# Fitting an antibody to a Bradyrhizobium DUF6894 protein

A lone phenylalanine sits among the acidic loop residues and helical methionines of this site on a DUF6894 domain-containing protein from Bradyrhizobium sp. The binder is an antibody Fv. All structures and binding outcomes here are computed, and none has been checked by experiment.

Target sequence: MPRYFFNVYHDRALIDDEGEELPDKHTAWKEATMTTGQMLQSMDGSFLPGTEWRLEVTDEFANPLYVIHVIAEKPR

Starting design: VH: EVQLQESGPGLVKPSETLSLTCTVSGFSVSSYLMSWVRQPPGKGLEWLGVMRRSGEVEYNSVFKSRLTISKDNSKNQVSLKLSSVTAADTAVYYCARVNSLRRAIDYWGQGTLVTVSS VL: DIVLTQSPDSLAVSLGERATINCRASESLLKNYLIYLHWFQQKPGQPPKLLIYRASNRESGIPDRFSGSGSRTDFTLTISSLQAEDVAVYYCHQSRSVPWTFGGGTKVEIK

H: and L: mark the antibody's heavy and light chains, each numbered sequentially; target residues have no prefix. Each round edits the template, the best design so far.

## Round 1

Problem: What does L:L34M do in CDR-L1?

Solution: Predicted affinity falls. Leucine rests against helical Thr35, Gln38 and Met39, whereas the more flexible methionine misses Gln38. Nearby hydrogen bonds to Thr35 and Gln38 also disappear.

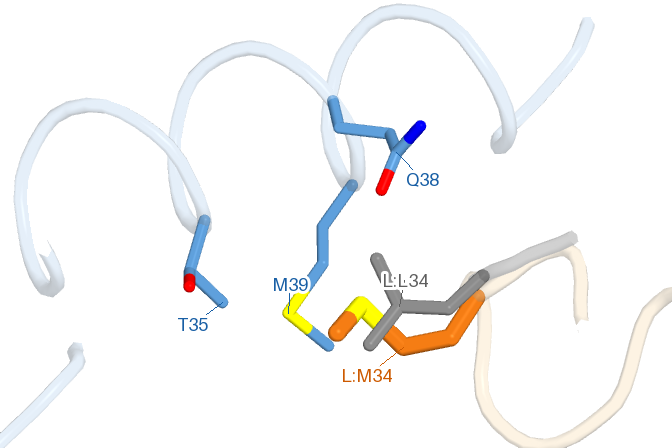
L:L34M, with the old side chain gray, the new one orange, and target Thr35, Gln38 and Met39 blue. Only one of the repeated predictions is pictured each time, with dashes for its possible hydrogen bonds; only those that persist from model to model count as bonds in the text.

## Round 2

Problem: How do H:R53Y in CDR-H2 and L:L30A in CDR-L1 fare together?

Solution: The variant is a far poorer predicted binder. In the template, H:Arg53 lies against Arg3 and hydrogen-bonds to the Glu18 backbone, while L:Leu30 grazes Ser42. The variant cannot be placed reliably, so its contacts are unknown.

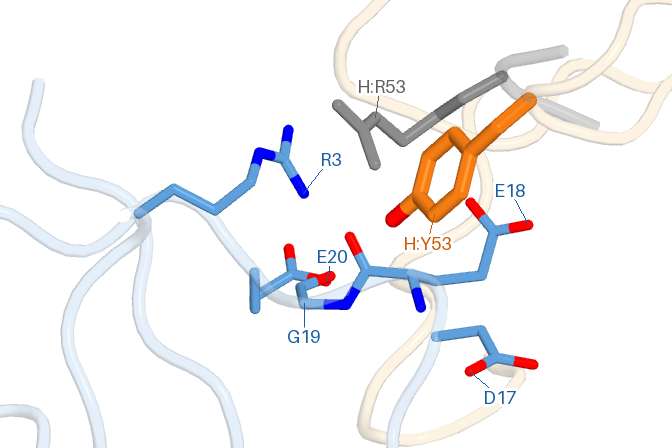
H:R53Y overlaid on the template's pose, near Arg3 and Glu18.

## Round 3

Problem: What follows from framework L:Y53L plus L:S56K in CDR-L2?

Solution: The predicted effect is negative. Both positions only skim the helix, before and after. The cost may be indirect, since neighbouring L:Arg54 loses its Glu31 salt bridge and Thr35 hydrogen bond.

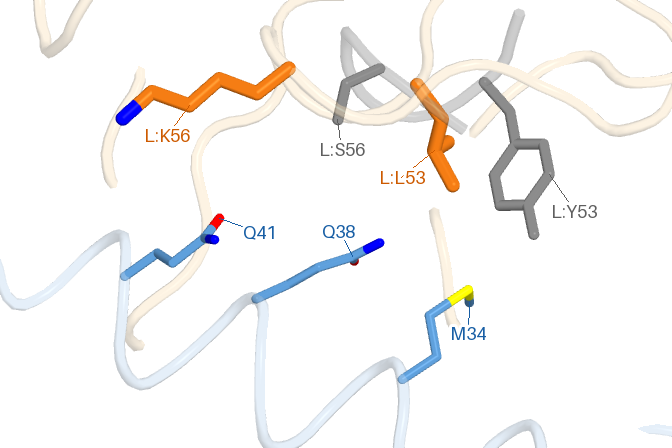
L:Y53L and L:S56K beside Met34, Gln38 and Gln41.

## Round 4

Problem: What does H:R53Q do alone?

Solution: The variant is predicted to bind more weakly. Glutamine removes a positive charge near Arg3, but gives up the packing there and the Glu18 backbone hydrogen bond. Arginine's reach apparently outweighs the repulsion.

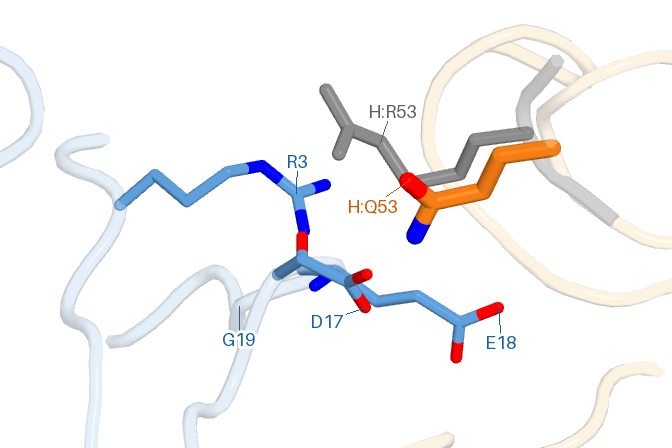
H:R53Q near Arg3, Glu18 and Gly19.

## Round 5

Problem: How does CDR-L2 respond to L:R54S?

Solution: Predicted affinity falls sharply. The arginine side chain forms a salt bridge with Glu31 and hydrogen bonds to Thr35 and Gln38. Serine is probably too short to replace these, though no trustworthy pose emerges to show it.

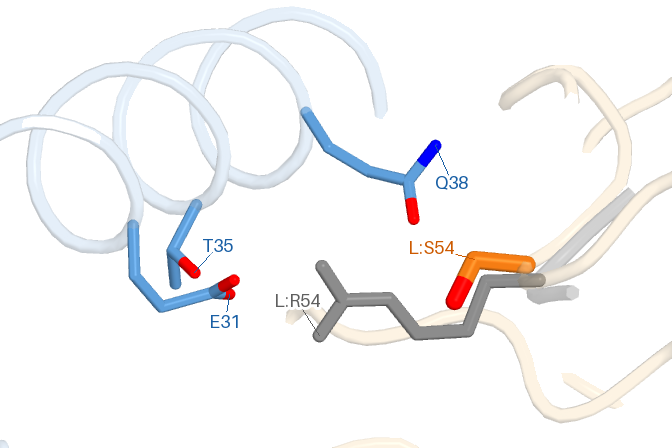
L:R54S with Glu31, Thr35 and Gln38.

## Round 6

Problem: What happens with L:N32G in CDR-L1?

Solution: This is a poorer predicted binder. Asparagine hydrogen-bonds to Arg12 and leans on Leu14; glycine, lacking a side chain, merely brushes Leu14 and Met39. The L:Arg54 salt bridge also goes.

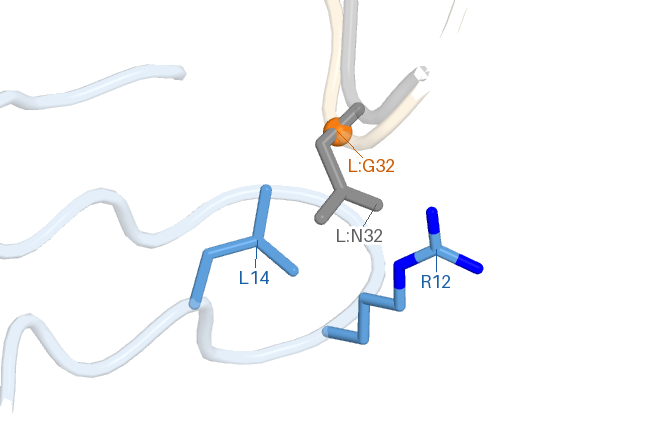
L:N32G beside Arg12 and Leu14.

## Round 7

Problem: What comes of pairing H:L101F in CDR-H3 with L:N32D?

Solution: Predicted affinity rises, and both edits enter the template. Phenylalanine keeps leucine's contacts with Phe6 and Glu31, and its broader ring also reaches Asp16, Glu20 and Thr35. Aspartate turns the Arg12 hydrogen bond into a salt bridge. Meanwhile, Glu20 trades hydrogen bonds with H:Ser100 for a salt bridge with H:Arg102. Either edit could account for the gain.

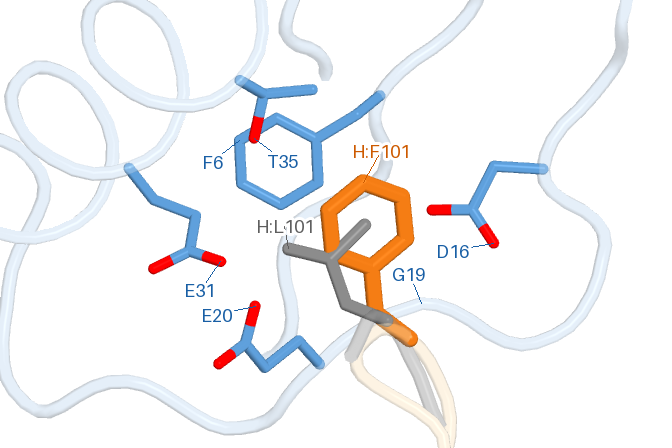
H:L101F among Phe6, Asp16, Glu20, Glu31 and Thr35.

## Round 8

Problem: What is the effect of H:Y32L in CDR-H1?

Solution: The predicted effect is negative. In this template, tyrosine both contacts and hydrogen-bonds to Glu21. Leucine has neither ring nor hydroxyl, and only grazes Glu20.

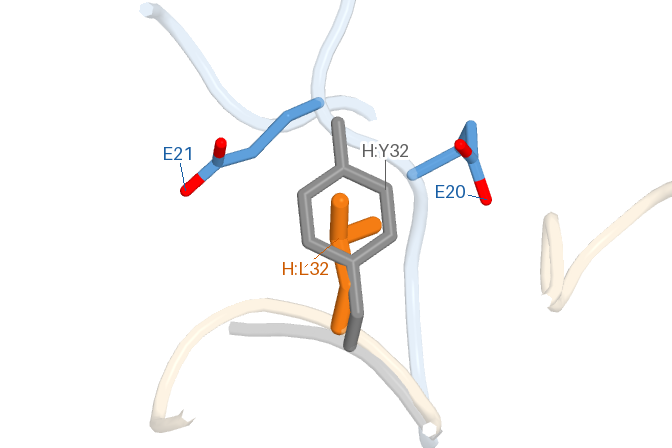
H:Y32L near Glu20 and Glu21.

## Round 9

Problem: How does the polar edit H:Y32Q compare with the template?

Solution: Predicted affinity falls. Glutamine can form hydrogen bonds, yet scarcely reaches Glu21 or Arg3. As with leucine, H:Phe101 also loses contact with Asp16, suggesting that tyrosine's shape matters.

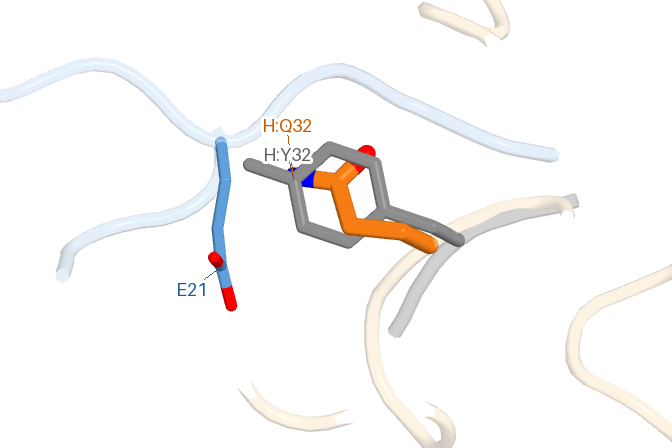
H:Y32Q beside Glu21.

## Round 10

Problem: What do H:S100H in CDR-H3 and L:L34S do together?

Solution: The variant is predicted to bind far more weakly. H:Ser100 fits against Glu18 and hydrogen-bonds to the Gly19 backbone, while L:Leu34 covers part of the helix. Histidine may crowd the loop and serine may uncover the helix, but there is no dependable pose to check.

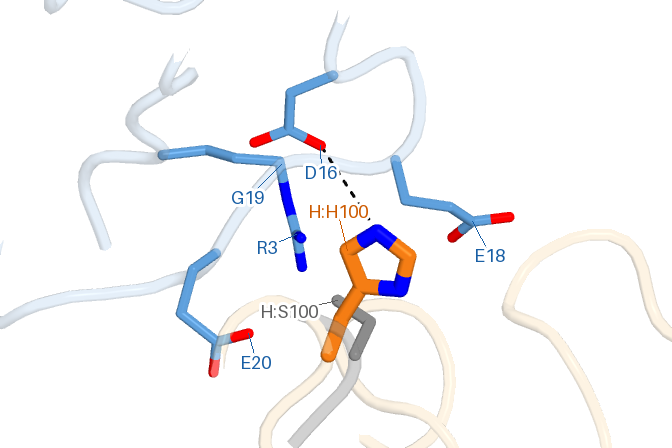
H:S100H with Arg3, Glu18, Gly19 and Glu20.

## Round 11

Problem: How does H:Y32D fare alongside H:S100V?

Solution: The predicted effect is strongly negative. Aspartate gains a salt bridge to Arg3 but replaces tyrosine's Glu21 contacts with a nearby like charge. Valine still touches Glu18 but, lacking a hydroxyl, loses the Gly19 hydrogen bond. Both may contribute.

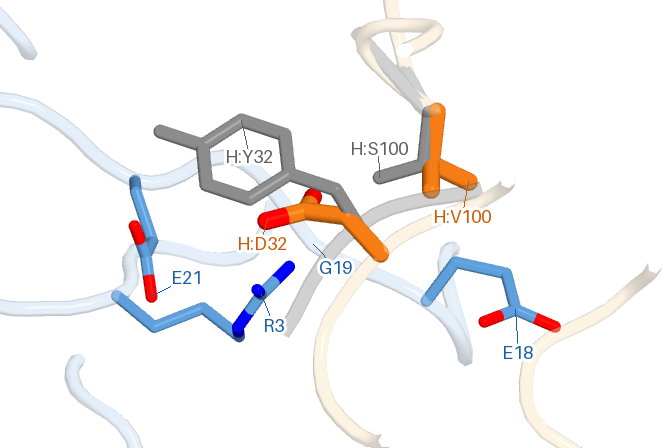
H:Y32D and H:S100V near Arg3, Glu18, Gly19 and Glu21.

## Round 12

Problem: What does H:L33H change in CDR-H1?

Solution: The variant is a far better predicted binder and becomes the template. Direct contacts do not explain this, since leucine and histidine both just brush Glu18. Histidine may instead help seat CDR-H3: H:Ser100 gains a hydrogen bond to Arg3, and H:Phe101 bonds backbone to backbone with Gly19.

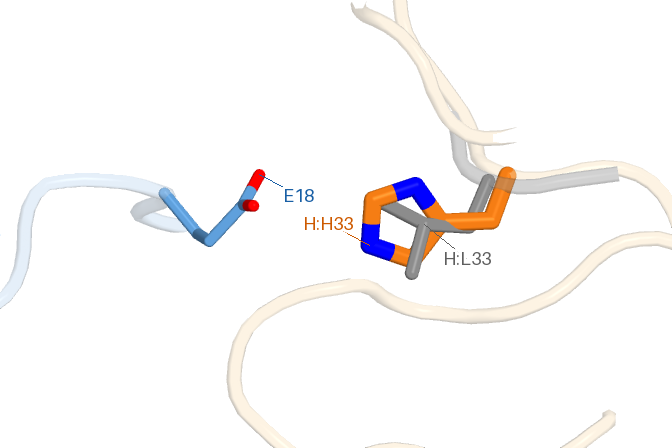
H:L33H beside Glu18.

## Round 13

Problem: What results from H:N99R with H:R102N in CDR-H3?

Solution: The variant is predicted to bind more tightly, and both edits carry forward. H:Arg99 keeps asparagine's packing against Glu20 without its hydrogen bond. H:Asn102 replaces salt bridges to Glu20 and Glu31 with hydrogen bonds, and its backbone and that of H:Phe101 also bond to Glu20. A closer fit may outweigh the lost charge pairing, though neither edit is tested alone.

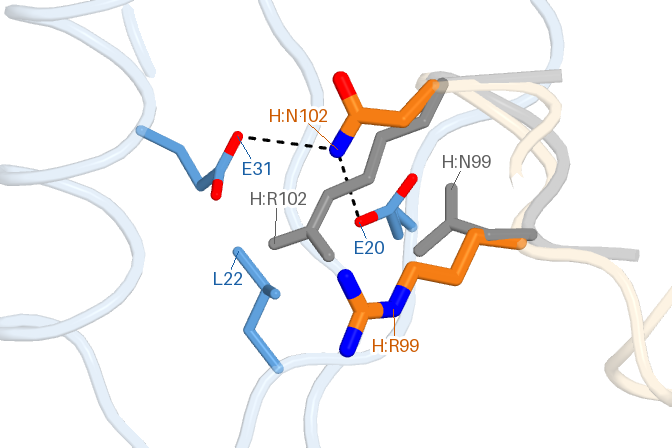
H:N99R and H:R102N with Glu20, Leu22 and Glu31.

## Round 14

Problem: What happens when H:H33N accompanies L:N57L in CDR-L2?

Solution: Predicted affinity falls. Local contacts offer little explanation: H:Asn33 still skims Glu18, and L:Leu57 still meets Met34. Farther away, framework L:Arg72 loses its salt bridge to Asp44.

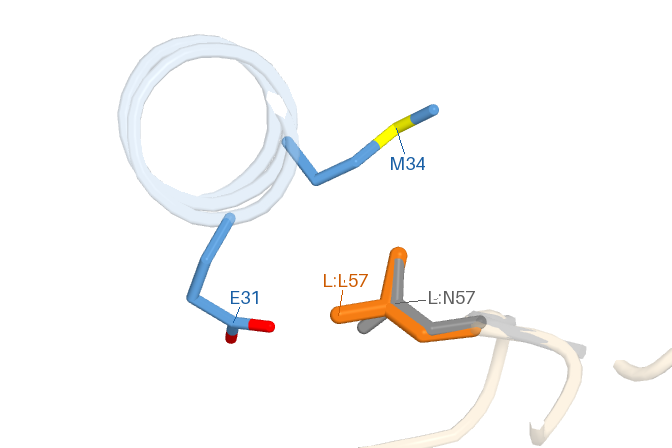
L:N57L near Glu31 and Met34.

## Round 15

Problem: What does L:R54A do to this template?

Solution: It gives a much poorer predicted binder. Alanine retains the backbone hydrogen bond to Gln38, but the side-chain links to Glu31, Thr35 and Gln38 vanish, which probably loosens the hold on the helix.

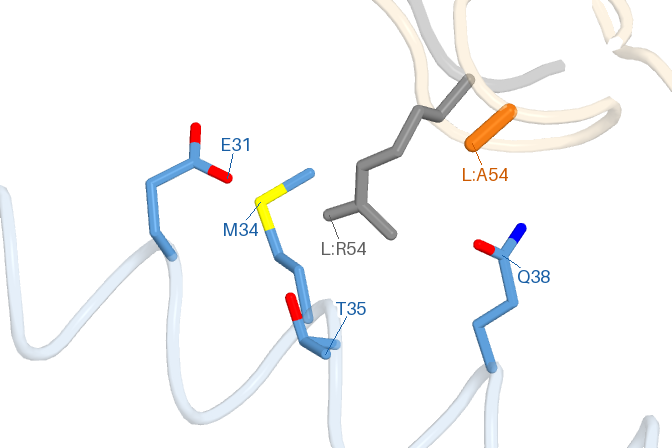
L:R54A beside Glu31, Thr35 and Gln38.

## Round 16

Problem: How do H:S31W in CDR-H1 and L:R54N fare?

Solution: Predicted affinity falls steeply. Tryptophan lies against Arg3 but forfeits serine's Glu21 contacts. Asparagine, like alanine, keeps only the backbone bond to Gln38, so losing arginine could explain much of the drop.

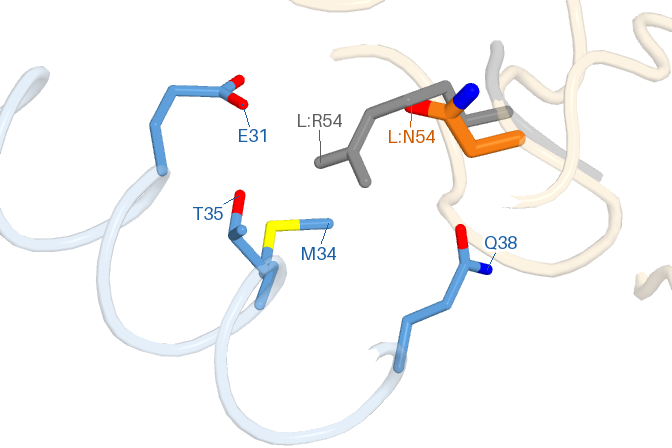
L:R54N with Glu31, Met34, Thr35 and Gln38.

## What this target wants

The best design comes from round 13 and is a far better predicted binder than the start. It carries H:L33H, H:N99R, H:L101F, H:R102N and L:N32D.

Final design: VH: EVQLQESGPGLVKPSETLSLTCTVSGFSVSSYHMSWVRQPPGKGLEWLGVMRRSGEVEYNSVFKSRLTISKDNSKNQVSLKLSSVTAADTAVYYCARVRSFNRAIDYWGQGTLVTVSS VL: DIVLTQSPDSLAVSLGERATINCRASESLLKDYLIYLHWFQQKPGQPPKLLIYRASNRESGIPDRFSGSGSRTDFTLTISSLQAEDVAVYYCHQSRSVPWTFGGGTKVEIK

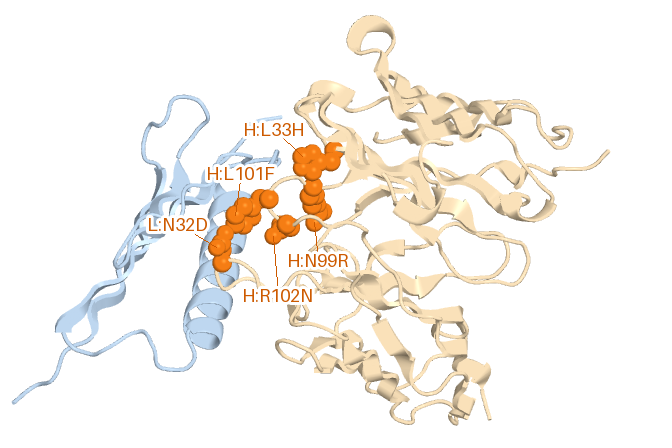
The final complex, with the target pale blue, the binder pale orange and side chains changed from the start as orange spheres.

Along the helix, the predictions favor long, positive L:Arg54 across Glu31, Thr35 and Gln38, with branched, hydrophobic L:Leu34 nearby. Against the acidic loop, they favor far-reaching H:Arg53, aromatic H:Tyr32 and histidine at H:33, whose benefit appears indirect.

Support for the rest comes from paired edits: aromatic H:Phe101 against Phe6, H:Arg99 and polar H:Asn102 around Glu20, a small hydroxyl side chain at H:100, and L:Asp32 by Leu14, although its Arg12 salt bridge is absent from the final model.

The predictions argue against shortening L:Arg54 or H:Arg53, removing the ring of H:Tyr32, or placing glycine at L:32. On this acidic surface, they appear to reward well-placed hydrogen bonds and close packing more than charge matching alone.